Fitting a nanobody to a stress-response A/B barrel protein

An arginine on a β-strand stood out in an otherwise mostly helical site on the target, a stress-response A/B barrel domain-containing protein from Micrococcales. A nanobody modelled against this site was mutated stepwise, and each mutant was compared with the baseline, the best design up to that point. All structures and binding outcomes here were predicted, with no affinity measurements behind them.

Target sequence: MTLRHVVSWKLNGETREERDEQAARAIAAIEPLRESVPTVRALDVRRNELFDGDNFDVTLIADFDDAEGLAVYAGHSEHLPVVALMKQITAARAASDFTV

Starting nanobody: EVQLVESGGGLVQPGGSLTLSCAASGFTFSIFQMAWYRQAPGKKRELVAGVLSSGITYYMDSVKGRFTISRDNAKNSVYLQMNSLRAEDTAVYYCAAFTLGGDYDYDFYWGQGTLVTVSS

Predicted complex (target, then binder):
């Protein structure tokens, strides 16, 4: 059983260039969690490539065995600085969690 | 105003037991995930154990089998029963509350901490 955690963020930069810089920071901060958080089974984080301005800017897809694994990720010491960064650079966030 | 108040810390001999309590107020306790963290001198604050709003519990490997977390939604409280204590369990223990939902406000609410010393 796999729980898929999907999160999309709309970044708060005023220009495309500013949002691109913010996206690079977000991706660099998030990617290491694949290895540093033991309950992450898969993690992919990508910059939106189409319909800039309409679509959200960055999307995370992460897999866990269950809600317990997701909770460990959310509360993990390595995840706390990522939460702080995303809070600073994000205008909106949407999330879905479902079994695959 | 969110408040988390820990109690139950103290000095205990190796192999001993303690129960930590955390009383919560200022938020809808039943929808929050609750967790205990600890911080030893010179180390980072580390997750110890947690309990989801659903009641599902989880533990870090270092404490699995020795510690038991529980919550009482009627009393807005979370507890950590610590058994078979070891010197490496010495730390300040913090109660924390957070949500897992689709809000980007992942700010953790933290208590003031309670000191546990395991002396041998």
């Amino acid at each position: 059983m796999t729980l898929r955690h999907v999160v999309s963020w709309k970044l708060n930069g005023e220009t495309r260039e500013e949002r691109d810089e913010q996206a690079a920071r977000a991706i660099a901060a998030i990617e290491p969690l694949r290895e540093s958080v033991p309950t992450v089974r898969a993690l992919d984080v990508r910059r939106n490539e189409l319909f800039d301005g309409d679509n959200f800017d960055v999307t995370l897809i992460a897999d866990f065995d269950d809600a317990e694994g997701l909770a460990v990720y959310a509360g993990h010491s390595e995840h706390l600085p990522v939460v702080a960064l995303m809070k600073q650079i994000t205008a909106a966030r949407a999330a879905s969690d479902f079994t695959v | 105003e969110v408040q988390l108040v820990e109690s139950g810390g103290g000095l205990v001999q190796p192999g001993g037991s303690l129960t930590l309590s955390c009383a919560a107020s200022g938020f809808t306790f039943s929808i929050f995930q609750m967790a205990w963290y600890r911080q030893a001198p010179g180390k980072k604050r580390e997750l110890v154990a947690g309990v989801l709003s659903s009641g599902i519990t989880y533990y870090m490997d270092s404490v699995k089998g020795r510690f038991t977390i529980s919550r009482d939604n009627a009393k807005n409280s979370v507890y950590l029963q610590m058994n078979s204590l070891r010197a490496e369990d010495t730390a300040v223990y913090y109660c924390a509350a957070f949500t897992l939902g689709g809000d980007y406000d992942y700010d953790f609410y933290w208590g003031q901490g309670t000191l546990v010393t395991v002396s041998s």

Residues were numbered sequentially along each chain, without an antibody numbering scheme. In the starting model, the nanobody's CDR3 loop lay against that arginine, Arg93, and also reached target Ala71 and Leu80. CDR2 covered the helical stretch from target Ala67 to Val72, while framework residues met target Gly75, Ser77 and Glu78.

The first mutant, D107W in CDR3, was predicted to be harmless, ranking about level with the baseline. Neither the aspartate nor the tryptophan kept a lasting contact with the target, so the large ring apparently had nothing to bury itself against. The mutation was not kept.

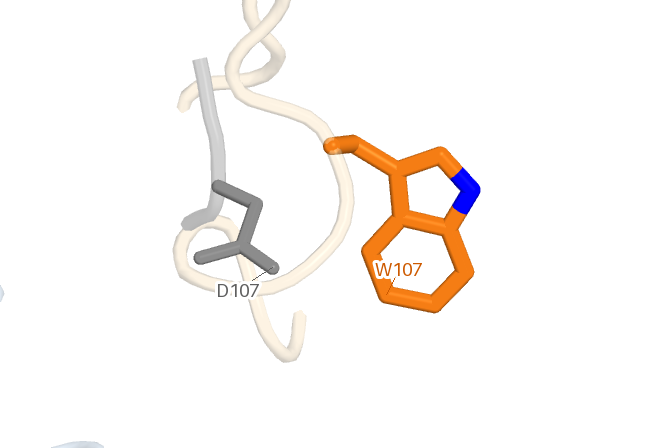
D107W, with the old binder laid onto the new pose, the old side chain gray and the new one orange; target residues, blue in other close-ups, are too distant to be drawn. In every panel, a dashed line is a polar contact in that particular model; the discussion ignores those that don't recur across predictions.

F98Y, also in CDR3, left the ranking essentially unchanged. Phe98 had only grazed target Ala71, Ala74 and Gly75, whereas tyrosine, with its added hydroxyl, hydrogen-bonded to the Ala71 backbone and packed against Ala74. Binder Leu52 meanwhile lost its contact with target Ala67, which may have offset the gain. The baseline retained Phe98.

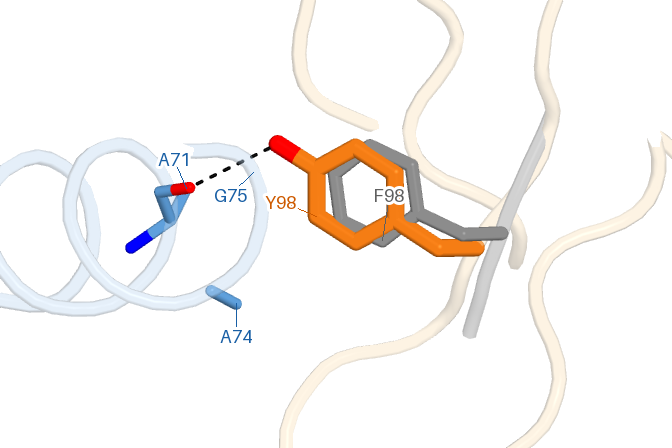
F98Y beside target Ala71, Ala74 and Gly75.

The triple mutant L52K/D105Y/Y106D was predicted to be severely damaging. In the baseline, Leu52 of CDR2 rested on target Ala67, while in CDR3 Asp105 brushed target Lys87 and Tyr106 lay against Arg93. The mutant could not be placed reliably on the target. Exchanging two packing side chains for charged ones was a plausible cause, but no single mutation could be blamed, and all were discarded.

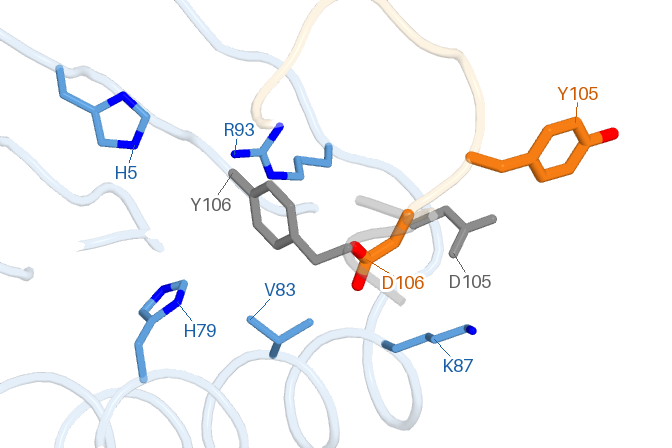
D105Y and Y106D, laid onto the earlier design's pose, with target His5, His79, Val83, Lys87 and Arg93.

The calculation was indifferent to T99N. This CDR3 position made no consistent contact with the target as either threonine or asparagine, so swapping one small polar side chain for another probably had little to act on. Thr99 stayed.

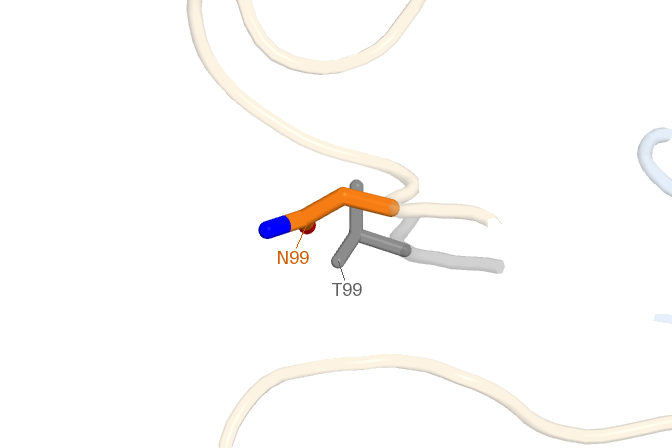
T99N, with no target residue near enough to be drawn.

With Y58N in CDR2, the nanobody was predicted to bind worse. The tyrosine had spread across target Glu68, Ala71 and Val72, but asparagine reached only Val72. Although binder Ile56 picked up Glu68, the framework lost both the backbone hydrogen bond from Arg45 to target Ser77 and the packing of Met60 on Val72. The ring thus seemed to help seat the surrounding interface, and the mutation was rejected.

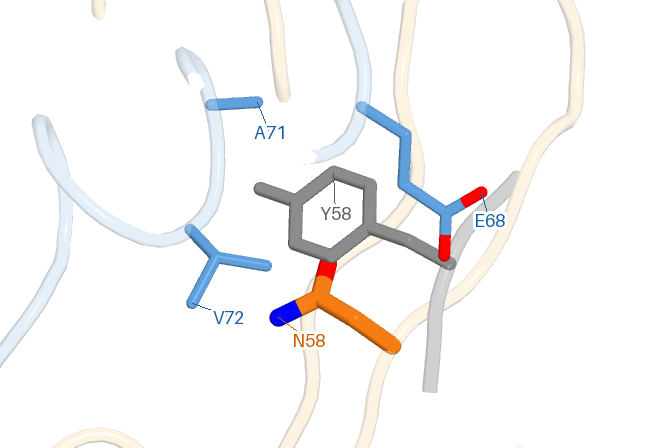
Y58N beside target Glu68, Ala71 and Val72.

D103L in CDR3 was predicted to be tolerated, with no advantage, and was not adopted. Asp103 had formed a backbone hydrogen bond to target Arg93, while leucine held no stable contact. Neither that bond nor the negative charge near the arginine appeared essential.

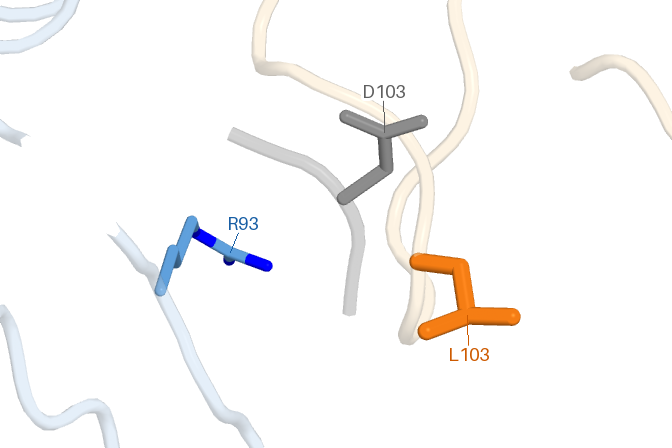
D103L with target Arg93.

Y58R was strongly disfavored by the calculation. Tyrosine's packing on target Glu68, Ala71 and Val72 gave way to a model with no dependable binding pose. Arginine might look like a natural partner for the glutamate, but alanine and valine offer a nonpolar surface, probably a poor home for a flexible, charged side chain. The starting design remained the baseline.

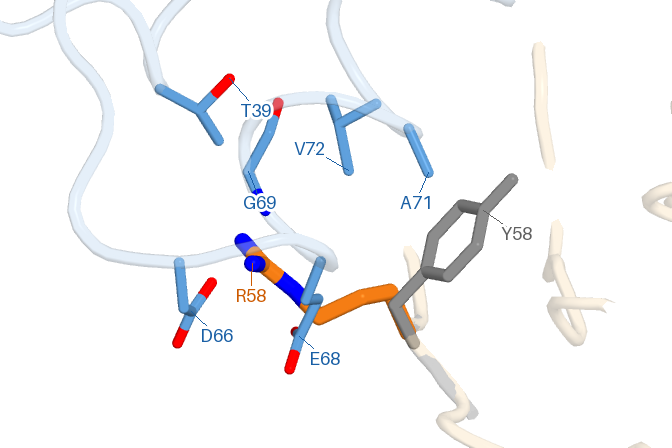
Y58R, laid onto the earlier design's pose, with target residues including Asp66, Glu68, Ala71 and Val72.

Y58F was predicted to bind better. Phenylalanine covered the same target residues as tyrosine, Glu68, Ala71 and Val72, so the contacts alone did not explain the gain. One possibility was that the ring supplied the useful packing, while the hydroxyl cost energy to desolvate and had no hydrogen-bond partner. This mutant became the baseline.

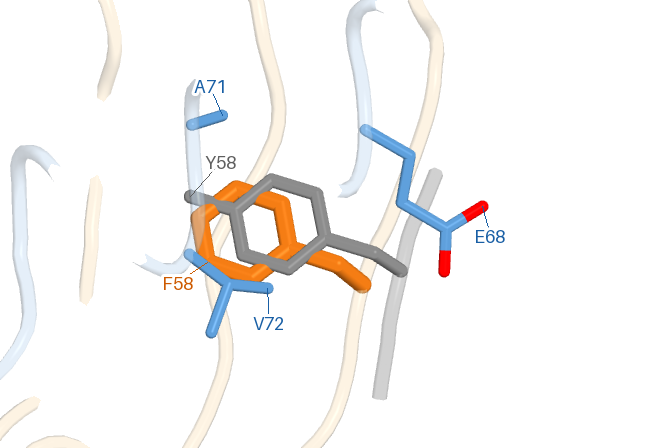
Y58F beside target Glu68, Ala71 and Val72.

On the Phe58 background, D105W ranked about the same. Asp105 had scarcely met target Lys87, whereas tryptophan packed against the target's strand residues His5 and Arg93. However, binder Tyr106 lost the hydrogen bond it made to Arg93 in this baseline. One interaction seemed to have been traded for another, and Asp105 was retained.

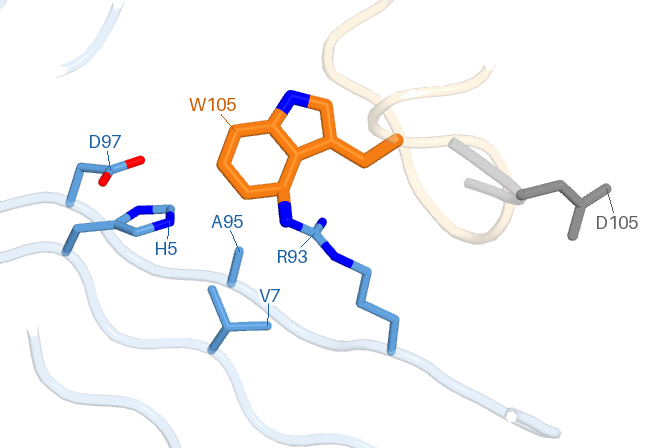
D105W, with the old binder laid onto the new pose, near target His5, Val7, Arg93, Ala95 and Asp97.

L52Y/F58I/D105S was predicted to be neutral overall. Ile58 held target Ala71 and Val72 but no longer reached Glu68. Tyr52 kept the packing on Ala71 that Leu52 made in this baseline and added a hydrogen bond to its backbone, while Ser105 lacked even the aspartate's light touch on target Lys87. Elsewhere, binder Ile56 gained target Ala67, Tyr37 stopped packing on target Gly75, and Tyr106 lost its hydrogen bond to Arg93. Gains may have masked losses, so isoleucine could not be judged separately. The baseline was unchanged.

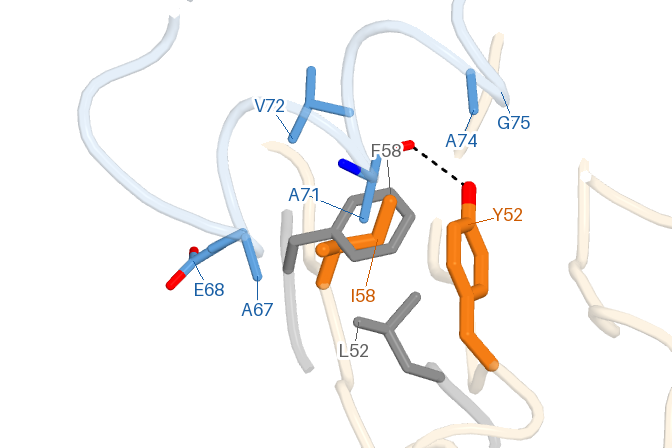
F58I and L52Y with target Ala67, Glu68, Ala71, Val72, Ala74 and Gly75.

F58V/Y106L/F108I ranked far worse and was dropped. In the baseline, Phe58 covered the target helix around Val72, Tyr106 packed on target Val83 and Arg93 and hydrogen-bonded to the latter, and Phe108 in CDR3 rested on target Leu80. With all three rings replaced by smaller aliphatic groups, no trustworthy pose emerged. Hydrophobicity alone was apparently insufficient, although the three effects could not be separated.

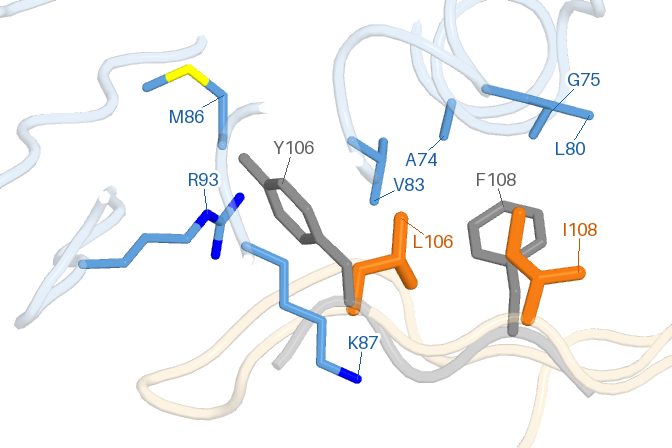
Y106L and F108I with target residues including Leu80, Val83, Lys87 and Arg93.

The CDR3 mutant L100Y/Y104F/Y106I was predicted to be harmful. Position 100 shifted its packing from target Ala71 to Leu70 and Ala74, and position 104 only skimmed Arg93 with either ring. Ile106 made a backbone hydrogen bond to target Lys87 but gave up the tyrosine's packing on Val83 and Arg93, along with its hydrogen bond to the arginine. That loss was a likely contributor, since a flat ring suits an arginine's planar guanidinium group better than a branched side chain does. None of these mutations was kept.

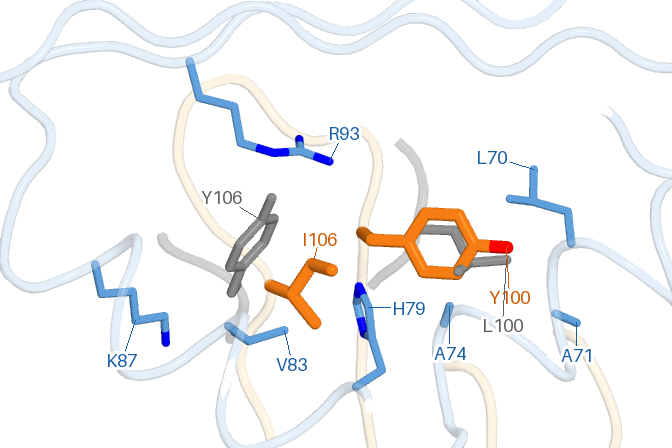
Y106I and L100Y with target residues including Leu70, Ala71, Ala74, Val83, Lys87 and Arg93.

For S53D/D105R/F108D, the prediction was worse binding. Position 53 in CDR2 had no settled target contact before or after, and Arg105 lost the aspartate's faint contact with target Lys87. Asp108 formed a salt bridge with Lys87 in place of phenylalanine's packing on target Leu80, and binder Tyr106 lost its hydrogen bond to Arg93. Surface salt bridges compete with water, and this one may not have repaid the lost interactions. The mutant was set aside.

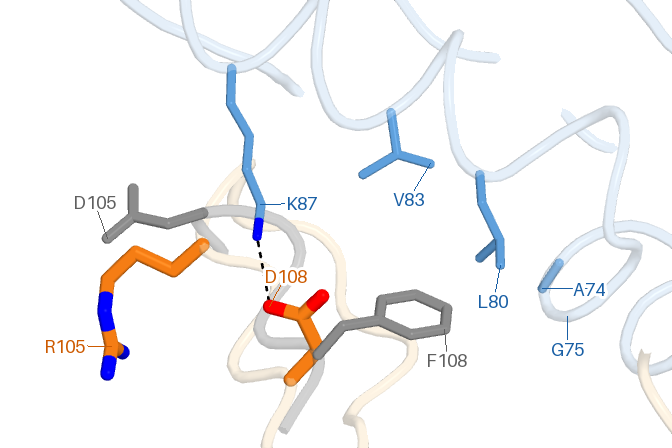
D105R and F108D with target Ala74, Gly75, Leu80, Val83 and Lys87.

The calculation disfavored F58L. Of the phenylalanine's target partners, Glu68, Ala71 and Val72, leucine retained only Val72. Packing gained elsewhere, by binder Ile56, Phe98 and Tyr106 on target Glu68, Gly75 and Met86 respectively, did not make up the difference. Because leucine is also nonpolar, this single mutation suggested that the ring's breadth and reach mattered. Phe58 stayed in place.

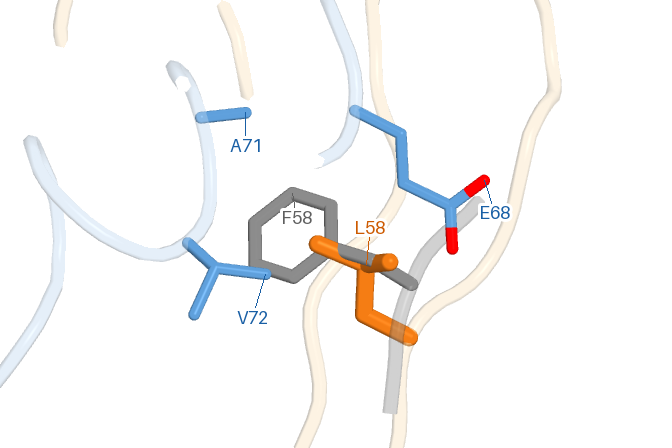
F58L beside target Glu68, Ala71 and Val72.

I56S/F98Y/D103R was predicted to be highly advantageous. Ser56 in CDR2 settled against target Glu68, which isoleucine had merely brushed. Tyr98 kept the phenylalanine's packing on target Ala74, extended it to Gly75 and hydrogen-bonded to the Ala71 backbone. Arg103, like the aspartate in this baseline, hardly touched Arg93. Binder Leu52 gained contact with Glu68 as Phe58 lost it, and Tyr106 added a backbone hydrogen bond to target Lys87.

Small residues such as alanine and glycine leave a helix backbone accessible, which could explain the fit of Tyr98. Yet F98Y alone had made the same hydrogen bond in the starting design without predicted benefit, so the gain could be assigned only to the combination. All three mutations joined Y58F in the new baseline.

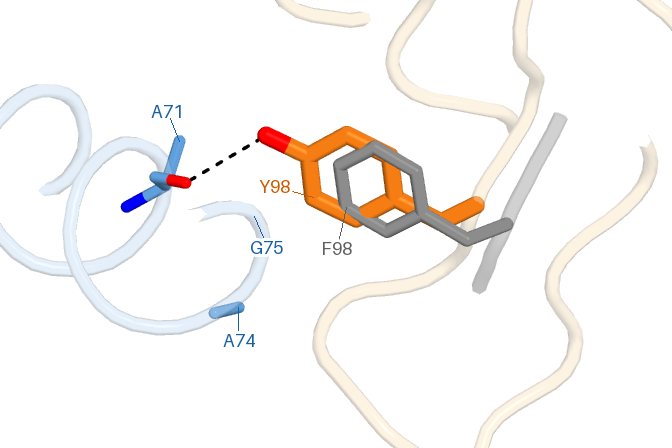
F98Y in the triple mutant, beside target Ala71, Ala74 and Gly75.

Against this baseline, L100S/D105A/Y106K was predicted to bind far worse. Leu100 had packed on target Leu70 and Ala71, and Asp105 on target Lys87. Tyr106 had lain against target His79 and Arg93, with hydrogen bonds to Arg93 and, through its backbone, to Lys87. The mutant's position on the target was too uncertain to interpret. Shortening two side chains presumably removed packing, and lysine may have been repelled by the target's nearby positive charges. These mutations were not carried forward.

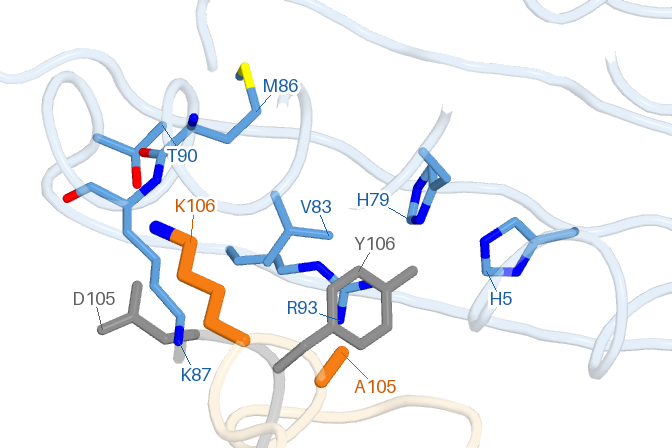
Y106K and D105A, laid onto the earlier design's pose, with target residues including His79, Val83, Lys87 and Arg93.

The best design overall was therefore I56S/Y58F/F98Y/D103R. It ranked far better than the starting nanobody, although its interface was predicted with only moderate confidence.

Final nanobody: EVQLVESGGGLVQPGGSLTLSCAASGFTFSIFQMAWYRQAPGKKRELVAGVLSSGSTFYMDSVKGRFTISRDNAKNSVYLQMNSLRAEDTAVYYCAAYTLGGRYDYDFYWGQGTLVTVSS

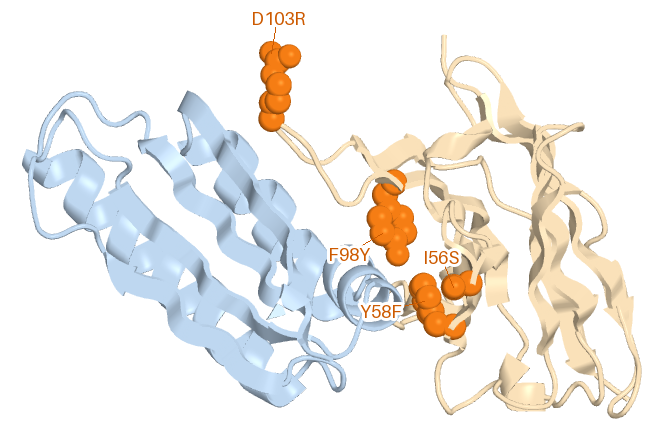
The whole final complex, with the target pale blue, the nanobody pale orange and the side chains that differ from the start shown as orange spheres.

Taken together, the predictions favored close, largely nonpolar coverage of the target helix from Ala67 to Gly75. At binder position 58 they preferred phenylalanine, lying over target Ala71 and Val72, to tyrosine. Leucine, asparagine and especially arginine were disfavored there, and isoleucine was tolerated in the one combination tested. Binder Leu52, Met60 and Leu100 extended this cover, and Ser56, Tyr98 and Arg103 were favored as a set. Framework Tyr37, Lys44, Arg45 and Leu47 supplied polar contacts to target Gly75, Ser77 and Glu78, although they were never varied.

Across the rest of the site, the predictions favored keeping aromatic side chains: binder Tyr106 against target Arg93, and Phe108, alongside the untested Trp110, on target Leu80. Every mutant that replaced Tyr106 or Phe108 ranked worse, though each also carried other mutations. Binder positions 99, 103, 105 and 107 accepted the single substitutions tried. The main changes to avoid, by these calculations, were replacements of the rings at 58, 106 and 108 with smaller or charged side chains, even where a new salt bridge or hydrogen bond was on offer.